Substitutions in a nanobody directed at a bacterial PqqD family protein

The target was a bacterial PqqD family protein, possibly a single domain of it: MKEIVLSDGRKAVIKEGKGRDLFWAFENATTQNEIIKMLVIRLVEIEGKPITEDELEDLPISDTINLLNEVGRLISPLSVQRPSSQ

The starting binder was a nanobody of 119 residues: QVQLQESGGGLVQAGGSLRLSCAASGTIISLLRMGWYRQAPGKQREWVAGIRGTGSTKYADFVKGRFTISRDNAKNTVFLQMNSLKPEDTAVYYCNRLRGGGGEGVGPWGKGTQVTVSS

Backbone model:
Amino acid sequence: MKEIVLSDGRKAVIKEGKGRDLFWAFENATTQNEIIKMLVIRLVEIEGKPITEDELEDLPISDTINLLNEVGRLISPLSVQRPSSQ
Amino acid sequence: QVQLQESGGGLVQAGGSLRLSCAASGTIISLLRMGWYRQAPGKQREWVAGIRGTGSTKYADFVKGRFTISRDNAKNTVFLQMNSLKPEDTAVYYCNRLRGGGGEGVGPWGKGTQVTVSS
């Protein structure tokens, strides 16, 4: 479970989740690029409420990127292990 | 897998009313944008109404004021209340997830439910 502060000061909580959350994201994504977005919807709460698709899409781009990156780290340890390009 | 089951269509006299239902499984409609679409024979499928995760609603110009989209999150079901029906509303009605700002749904599509409005 990880906590970040959005640019407007609201708290976002990223749950660790379970395999069923990942499979839900696979089932509900229409493209491979959408998989992480759908997983964010399953794992992220803002101020204790699940984030909706619209809310995620309407965040400032830096906040959306931050959430996508944090959730991506949960399912792609190799991406976290390749900081040499960063 | 995502499955959408539309129901509630039928034959109705002009000026009448119908209430359509869309039972969803494999997805969580309270987190997503959902909508109703319709397709008349020989025509492209067109957007009718949408509801956001927040509960806010939007309607195509041709149906605004006559139709009301709603949902029951506990039943994972979206509804379309159709009043003051006209013969031009005759179509197969489908529910689906919306892209942001409307347009075609993202699939998969259900079988739809036929609405036939007699003059």

The site on the target comprised helical residues W24, E27, N28, E34, M38, I41, R42, E53, D54 and E57, with loop residues T30, P50, I51 and T52. All structures and binding outcomes described here were predicted by computer, and none was measured. Residues are numbered sequentially along each chain, without an antibody numbering scheme. Every substitution was made in the binder and judged against the current lead, initially the starting design.

Step 1. For the S30→M/R33→K/G53→Q variant, predicted affinity fell sharply relative to the current lead. CDR1 residue R33 had formed salt bridges with target E53, D54 and E57, while S30 and CDR2 residue G53 had only grazed target T52. Lysine preserved the positive charge, but the variant could not be placed reliably on the target, leaving the cause unresolved.

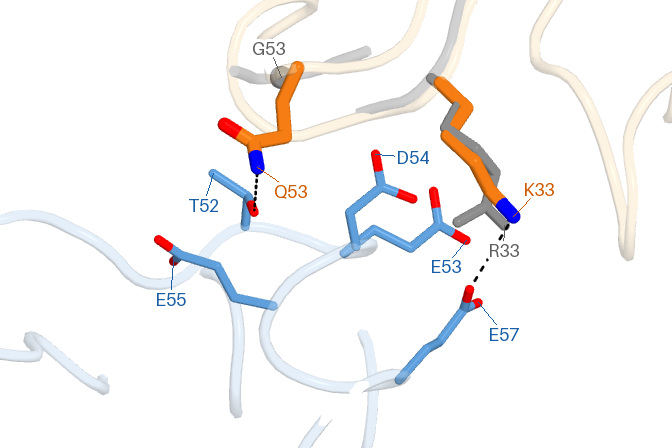
R33→K and G53→Q near target T52, E53, D54 and E57, with old side chains gray, new ones orange and target residues blue. Here and below, any dashes link polar atoms that lie close in one sampled model; only those that persist from model to model count as bonds in the text.

Step 2. The sequence containing I28→Y/L31→K/R97→L was predicted to bind far more loosely, and no dependable complex emerged. In CDR1, I28 had rested against target W24 and R42, and L31 against target I41. CDR3 residue R97 had paired with target E34 and E53. Adding charge at a hydrophobic contact and removing it beside acids were both plausible liabilities.

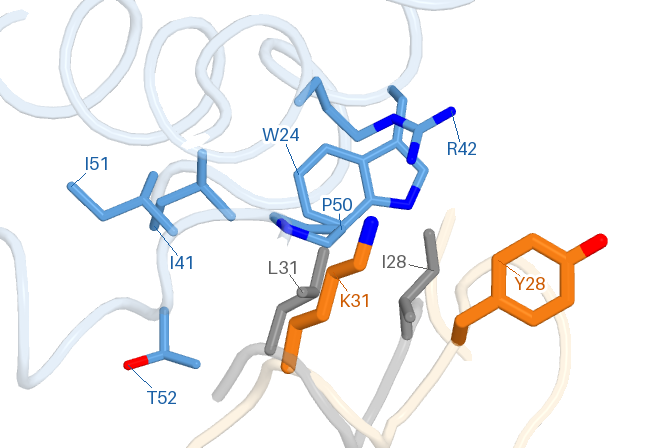
L31→K and I28→Y, overlaid on the earlier design's pose, near target W24, I41 and R42.

Step 3. With R33→F in place, the modelled binder underperformed the current lead. Phenylalanine kept the backbone hydrogen bond to target E53 and lay against target E53, D54 and E57, but could form no salt bridges. Binder T54 gained hydrogen bonds to target D54, which apparently did not make up for the loss.

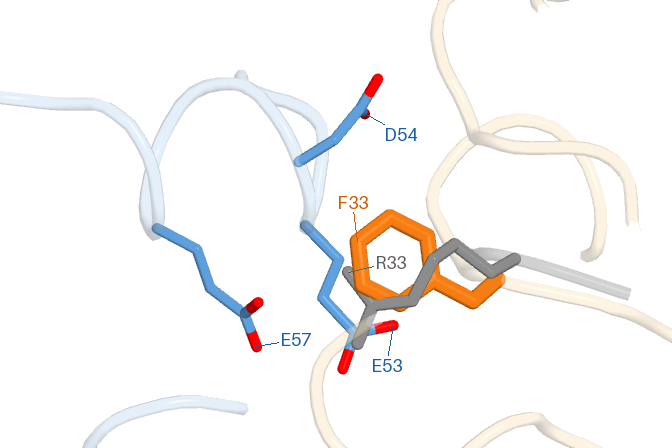
R33→F beside target E53, D54 and E57.

Step 4. For the S30→N variant, computed affinity dropped steeply. Serine had only brushed target T52, and asparagine made no lasting contact, although binder L31 now touched target P50. These small differences did not explain so large a loss.

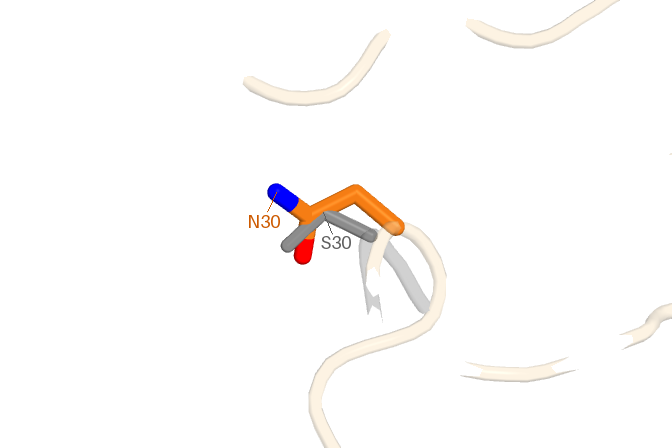
S30→N, with no target residue near enough to be drawn.

Step 5. The sequence containing L32→I/R33→Y/R97→K was predicted to bind about as tightly as the current lead, and was not carried forward. I32 only skimmed target M38 and E53, where leucine had pressed against E53. Of the contacts made by R97, lysine kept just the salt bridge to target E53. Y33 lay along the target's acidic patch and hydrogen-bonded to E57, while binder T54 again engaged target D54. The salt bridges at position 33 were thus dispensable in this combination, perhaps because new hydrogen bonds compensated.

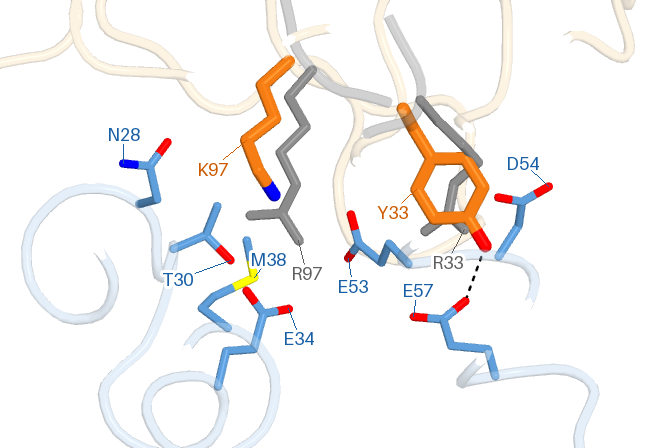
R33→Y and R97→K among target N28, E34, M38, E53, D54 and E57.

Step 6. With L31→M/L32→E/G53→D in place, the binder was expected to fall far short of the current lead, and its position on the target was uncertain. L31 had contacted target I41, L32 target E53, and G53 had lain near target D54. The new carboxylates may have been repelled by these target acids.

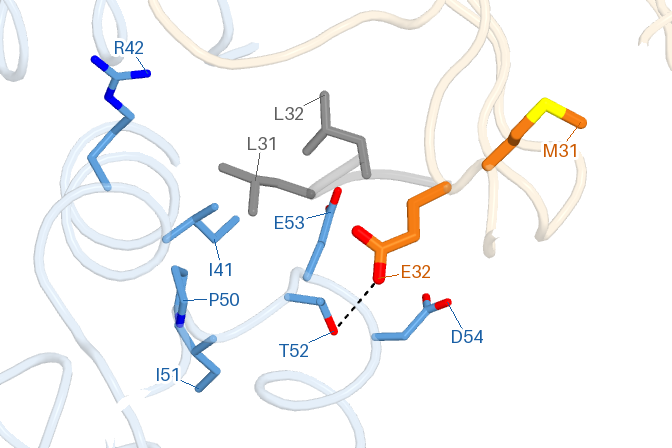
L32→E and L31→M near target I41, T52, E53 and D54.

Step 7. For the G26→Q/I28→E/R97→D variant, predicted affinity fell greatly, with no trustworthy binding geometry. The backbone of CDR1 residue G26 had hydrogen-bonded to target N28, and I28 had leaned on target W24. Aspartate at 97 reversed a charge that had paired with target E34 and E53, a likely but unisolated source of harm.

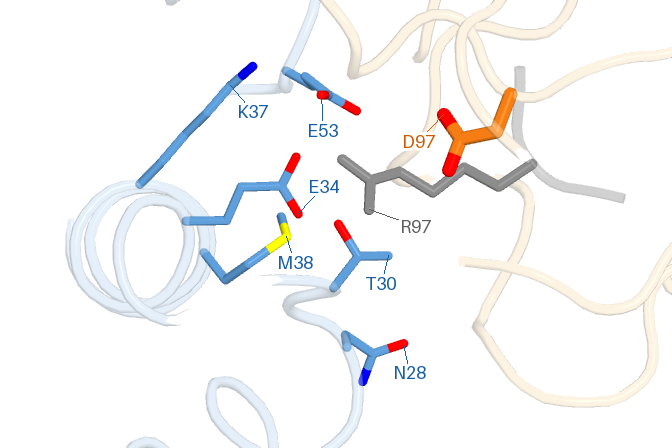
R97→D near target N28, E34, K37 and E53.

Step 8. The sequence containing G26→A/I28→F/G53→L was computed to bind much more weakly and gave no convincing complex. Each substitution added bulk, beside target N28, W24 and T52 respectively. Crowding, or the loss of backbone conformations open to glycine, could have been responsible.

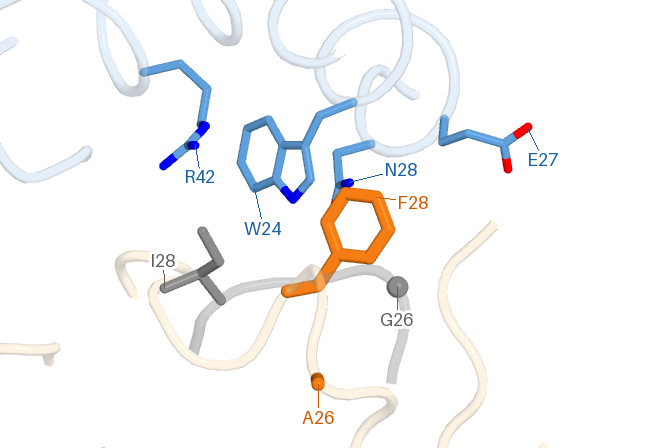
I28→F and G26→A, superimposed on the earlier design's pose, near target W24, E27, N28 and R42.

Step 9. With I28→Y/L32→M/V106→I in place, the binder was predicted to trail the current lead. Y28 still met target W24 and R42, and I106 in CDR3 still met target T30. M32 kept its contact with target E53 and also reached W24. The contacts offered no clear reason for the decline.

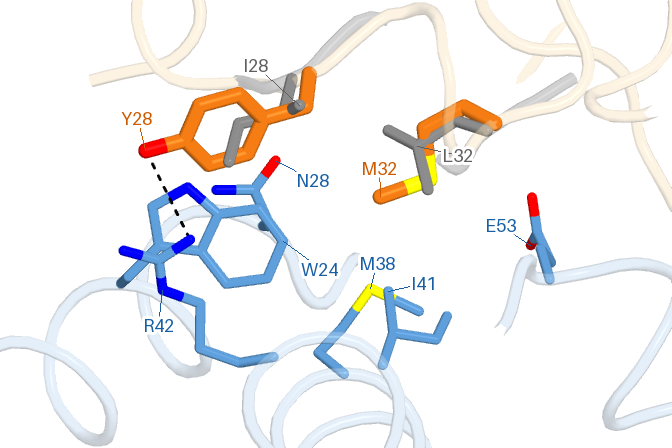
L32→M and I28→Y near target W24, M38, R42 and E53.

Step 10. For the S30→D variant, modelled affinity fell heavily, and no reliable placement was found. Serine's faint contact with target T52 could hardly account for this. Since neutral asparagine had also fared badly, charge alone was an unlikely explanation, and serine may instead have supported the shape of CDR1.

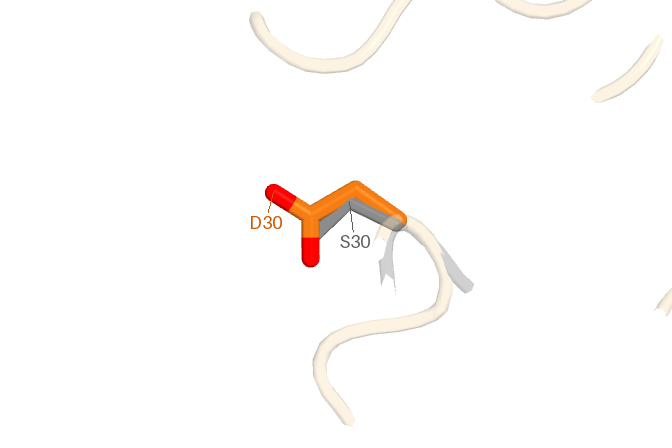
S30→D, with no target residue within drawing range.

Step 11. The sequence containing L32→F was predicted to bind more tightly and became the current lead. Leucine had packed against target E53, and phenylalanine extended this to target W24 and M38. The larger ring probably filled a hydrophobic recess more completely. The gain came even though binder I28 loosened its contact with target R42 and R97 lost its salt bridge to target E34. Binder R33 also no longer lay close to the like-charged target K37.

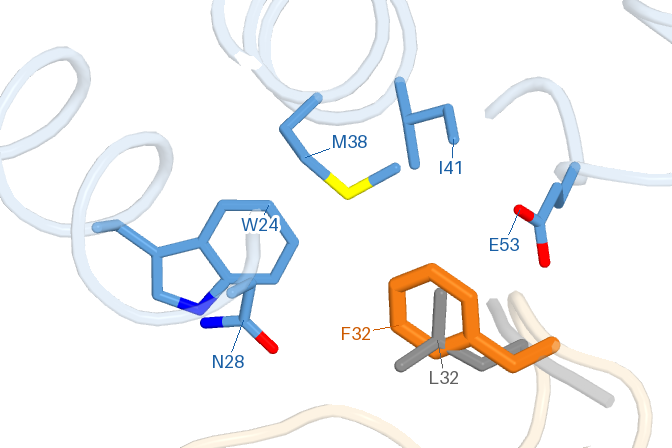
L32→F among target W24, M38, I41 and E53.

Step 12. With R33→L in place, the modelled binder fell well behind the current lead, which now carried F32. Arginine's salt bridges to target E53, D54 and E57 vanished, and leucine made no persistent contact, although binder T54 now touched target E55. Leucine seemingly offered neither the charge of arginine nor the broad surface of the aromatic rings tried earlier.

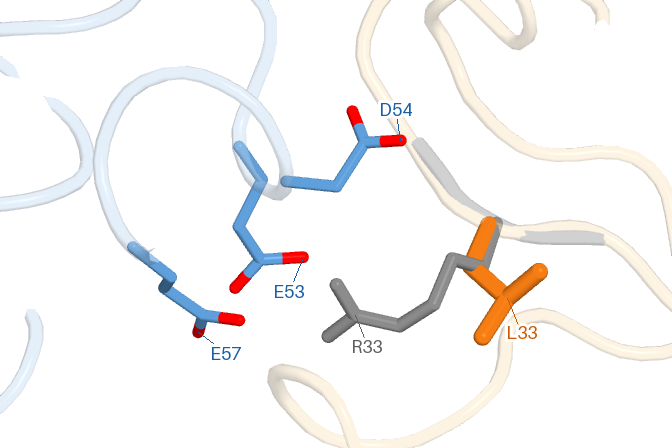
R33→L beside target E53, D54 and E57.

Step 13. For the I28→Y/L31→F/R33→M variant, expected affinity fell markedly, and the complex could not be modelled with confidence. I28 had only grazed target R42, but L31 had fitted against target W24 and I41, and R33 had paired with the acidic patch. Extra aromatic bulk near F32 and the loss of charge may both have contributed.

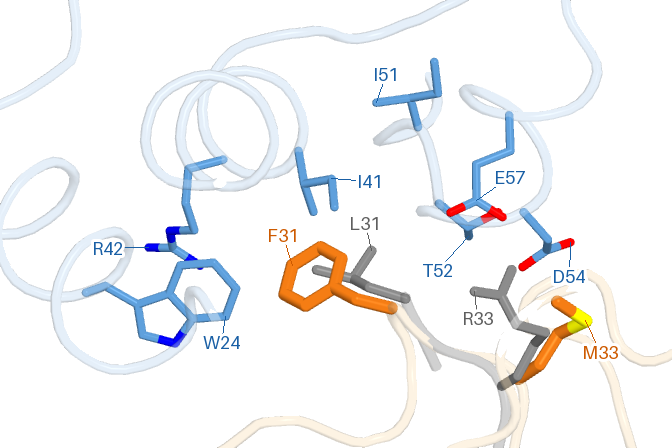
L31→F and R33→M near target W24, I41, D54 and E57.

Step 14. The sequence containing G53→S/T54→S/V106→D was computed to bind more tightly and became the current lead, retaining F32. S53 packed against target T52, which glycine had scarcely reached, while S54, like the threonine before it, had no steady contact. D106 replaced valine's packing on target T30 with a hydrogen bond, at the price of lying near the like-charged target E34 and E53. Either new interaction might have helped, but no substitution was tested alone.

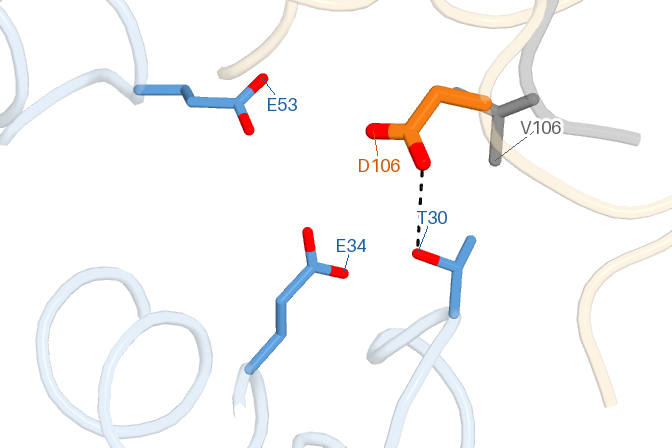
V106→D near target T30, E34 and E53.

Step 15. With I28→D/R33→N/S53→Y in place, the binder was predicted to lag far behind the current lead. D28 gave up isoleucine's contact with target W24, and binder F32 lost that tryptophan too, although L31 gained it. N33 touched target D54 but formed no salt bridges. Y53 spread across target T52, D54 and E55, evidently without offsetting the losses.

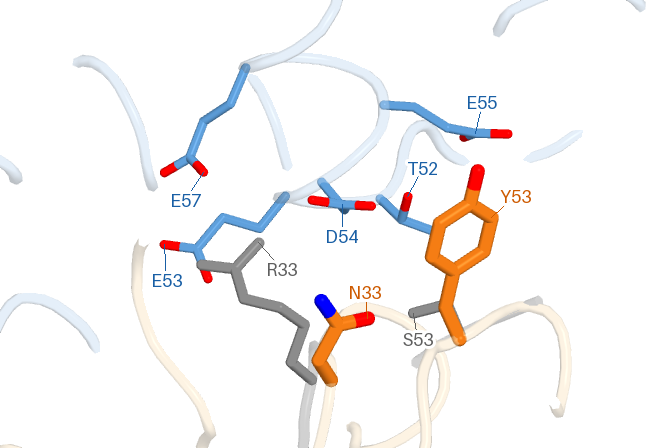
R33→N and S53→Y along target T52, E53, D54, E55 and E57.

Step 16. For the T27→I/R52→L/R99→P variant, predicted affinity declined severely. In CDR1, I27 lacked the hydroxyl for threonine's hydrogen bond to target N28. In CDR2, L52 lost arginine's salt bridge to target D54, and in CDR3, P99 lost a slight contact with target T30. Hydrogen bonds from binder Q1, G26 and D106 to target E27, N28 and T30 respectively also disappeared. New contacts from binder G26 to target W24, and from L31 to target P50 and T52, suggested that the binder had shifted.

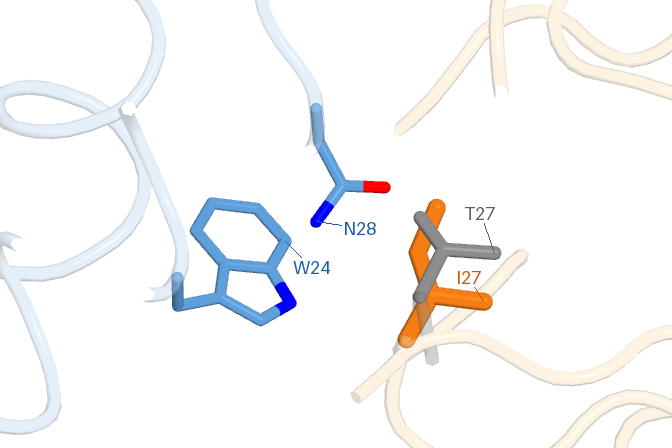
T27→I beside target W24 and N28.

Step 17. The sequence containing F32→H/S53→N/R99→N was expected to bind far more loosely, and no credible complex was obtained. F32 had nestled among target W24, M38, I41 and E53, while S53 had rested on target T52 and R99 had brushed target T30. Polar histidine probably suited the hydrophobic recess poorly, though its effect could not be separated from the others.

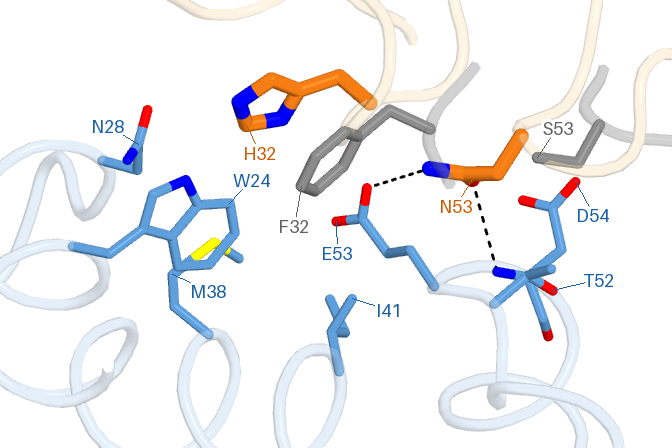
F32→H and S53→N near target W24, M38, I41, T52 and E53.

The best design overall was that of step 14, carrying L32→F/G53→S/T54→S/V106→D. It had a confidently modelled interface and was predicted to bind far better than the starting nanobody.

Its sequence was: QVQLQESGGGLVQAGGSLRLSCAASGTIISLFRMGWYRQAPGKQREWVAGIRSSGSTKYADFVKGRFTISRDNAKNTVFLQMNSLKPEDTAVYYCNRLRGGGGEGDGPWGKGTQVTVSS

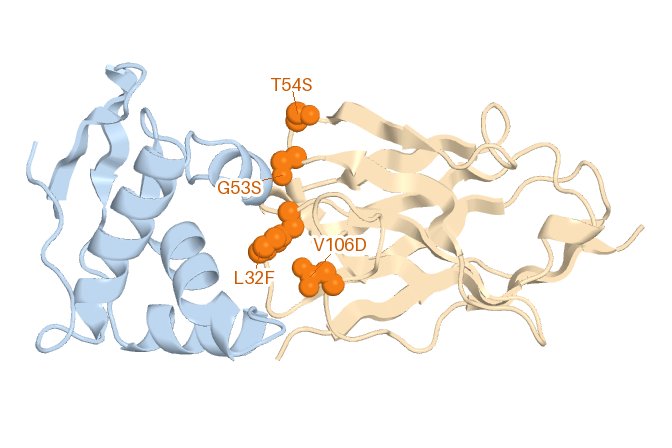
The whole final complex, with the target pale blue, the binder pale orange and side chains differing from the start as orange spheres.

The predictions favored a binder that joined hydrophobic packing to positive charge. Phenylalanine at 32, the only substitution to improve the design by itself, covered target W24, M38 and I41, supported by the aliphatic I28 and L31. Arginines at 33 and 52 complemented the target's acidic patch of E53, D54 and E57, although tyrosine at 33 was tolerated in one combination. Around the edge, binder G26, T27 and R97 hydrogen-bonded to target N28, and Q1 to target E27. Serine at 53 and aspartate at 106 were favored as part of a group, meeting target T52 and T30.

The clearest changes to avoid were phenylalanine or leucine at 33, and asparagine or aspartate at 30, where serine was preferred despite its slight contact. With less certainty, because they were tested only in combination, the predictions also disfavored charged or aromatic residues at 28 and 31, polar residues at 32, large side chains at 53, replacement of G26 or T27, and loss of positive charge at 52 or 97.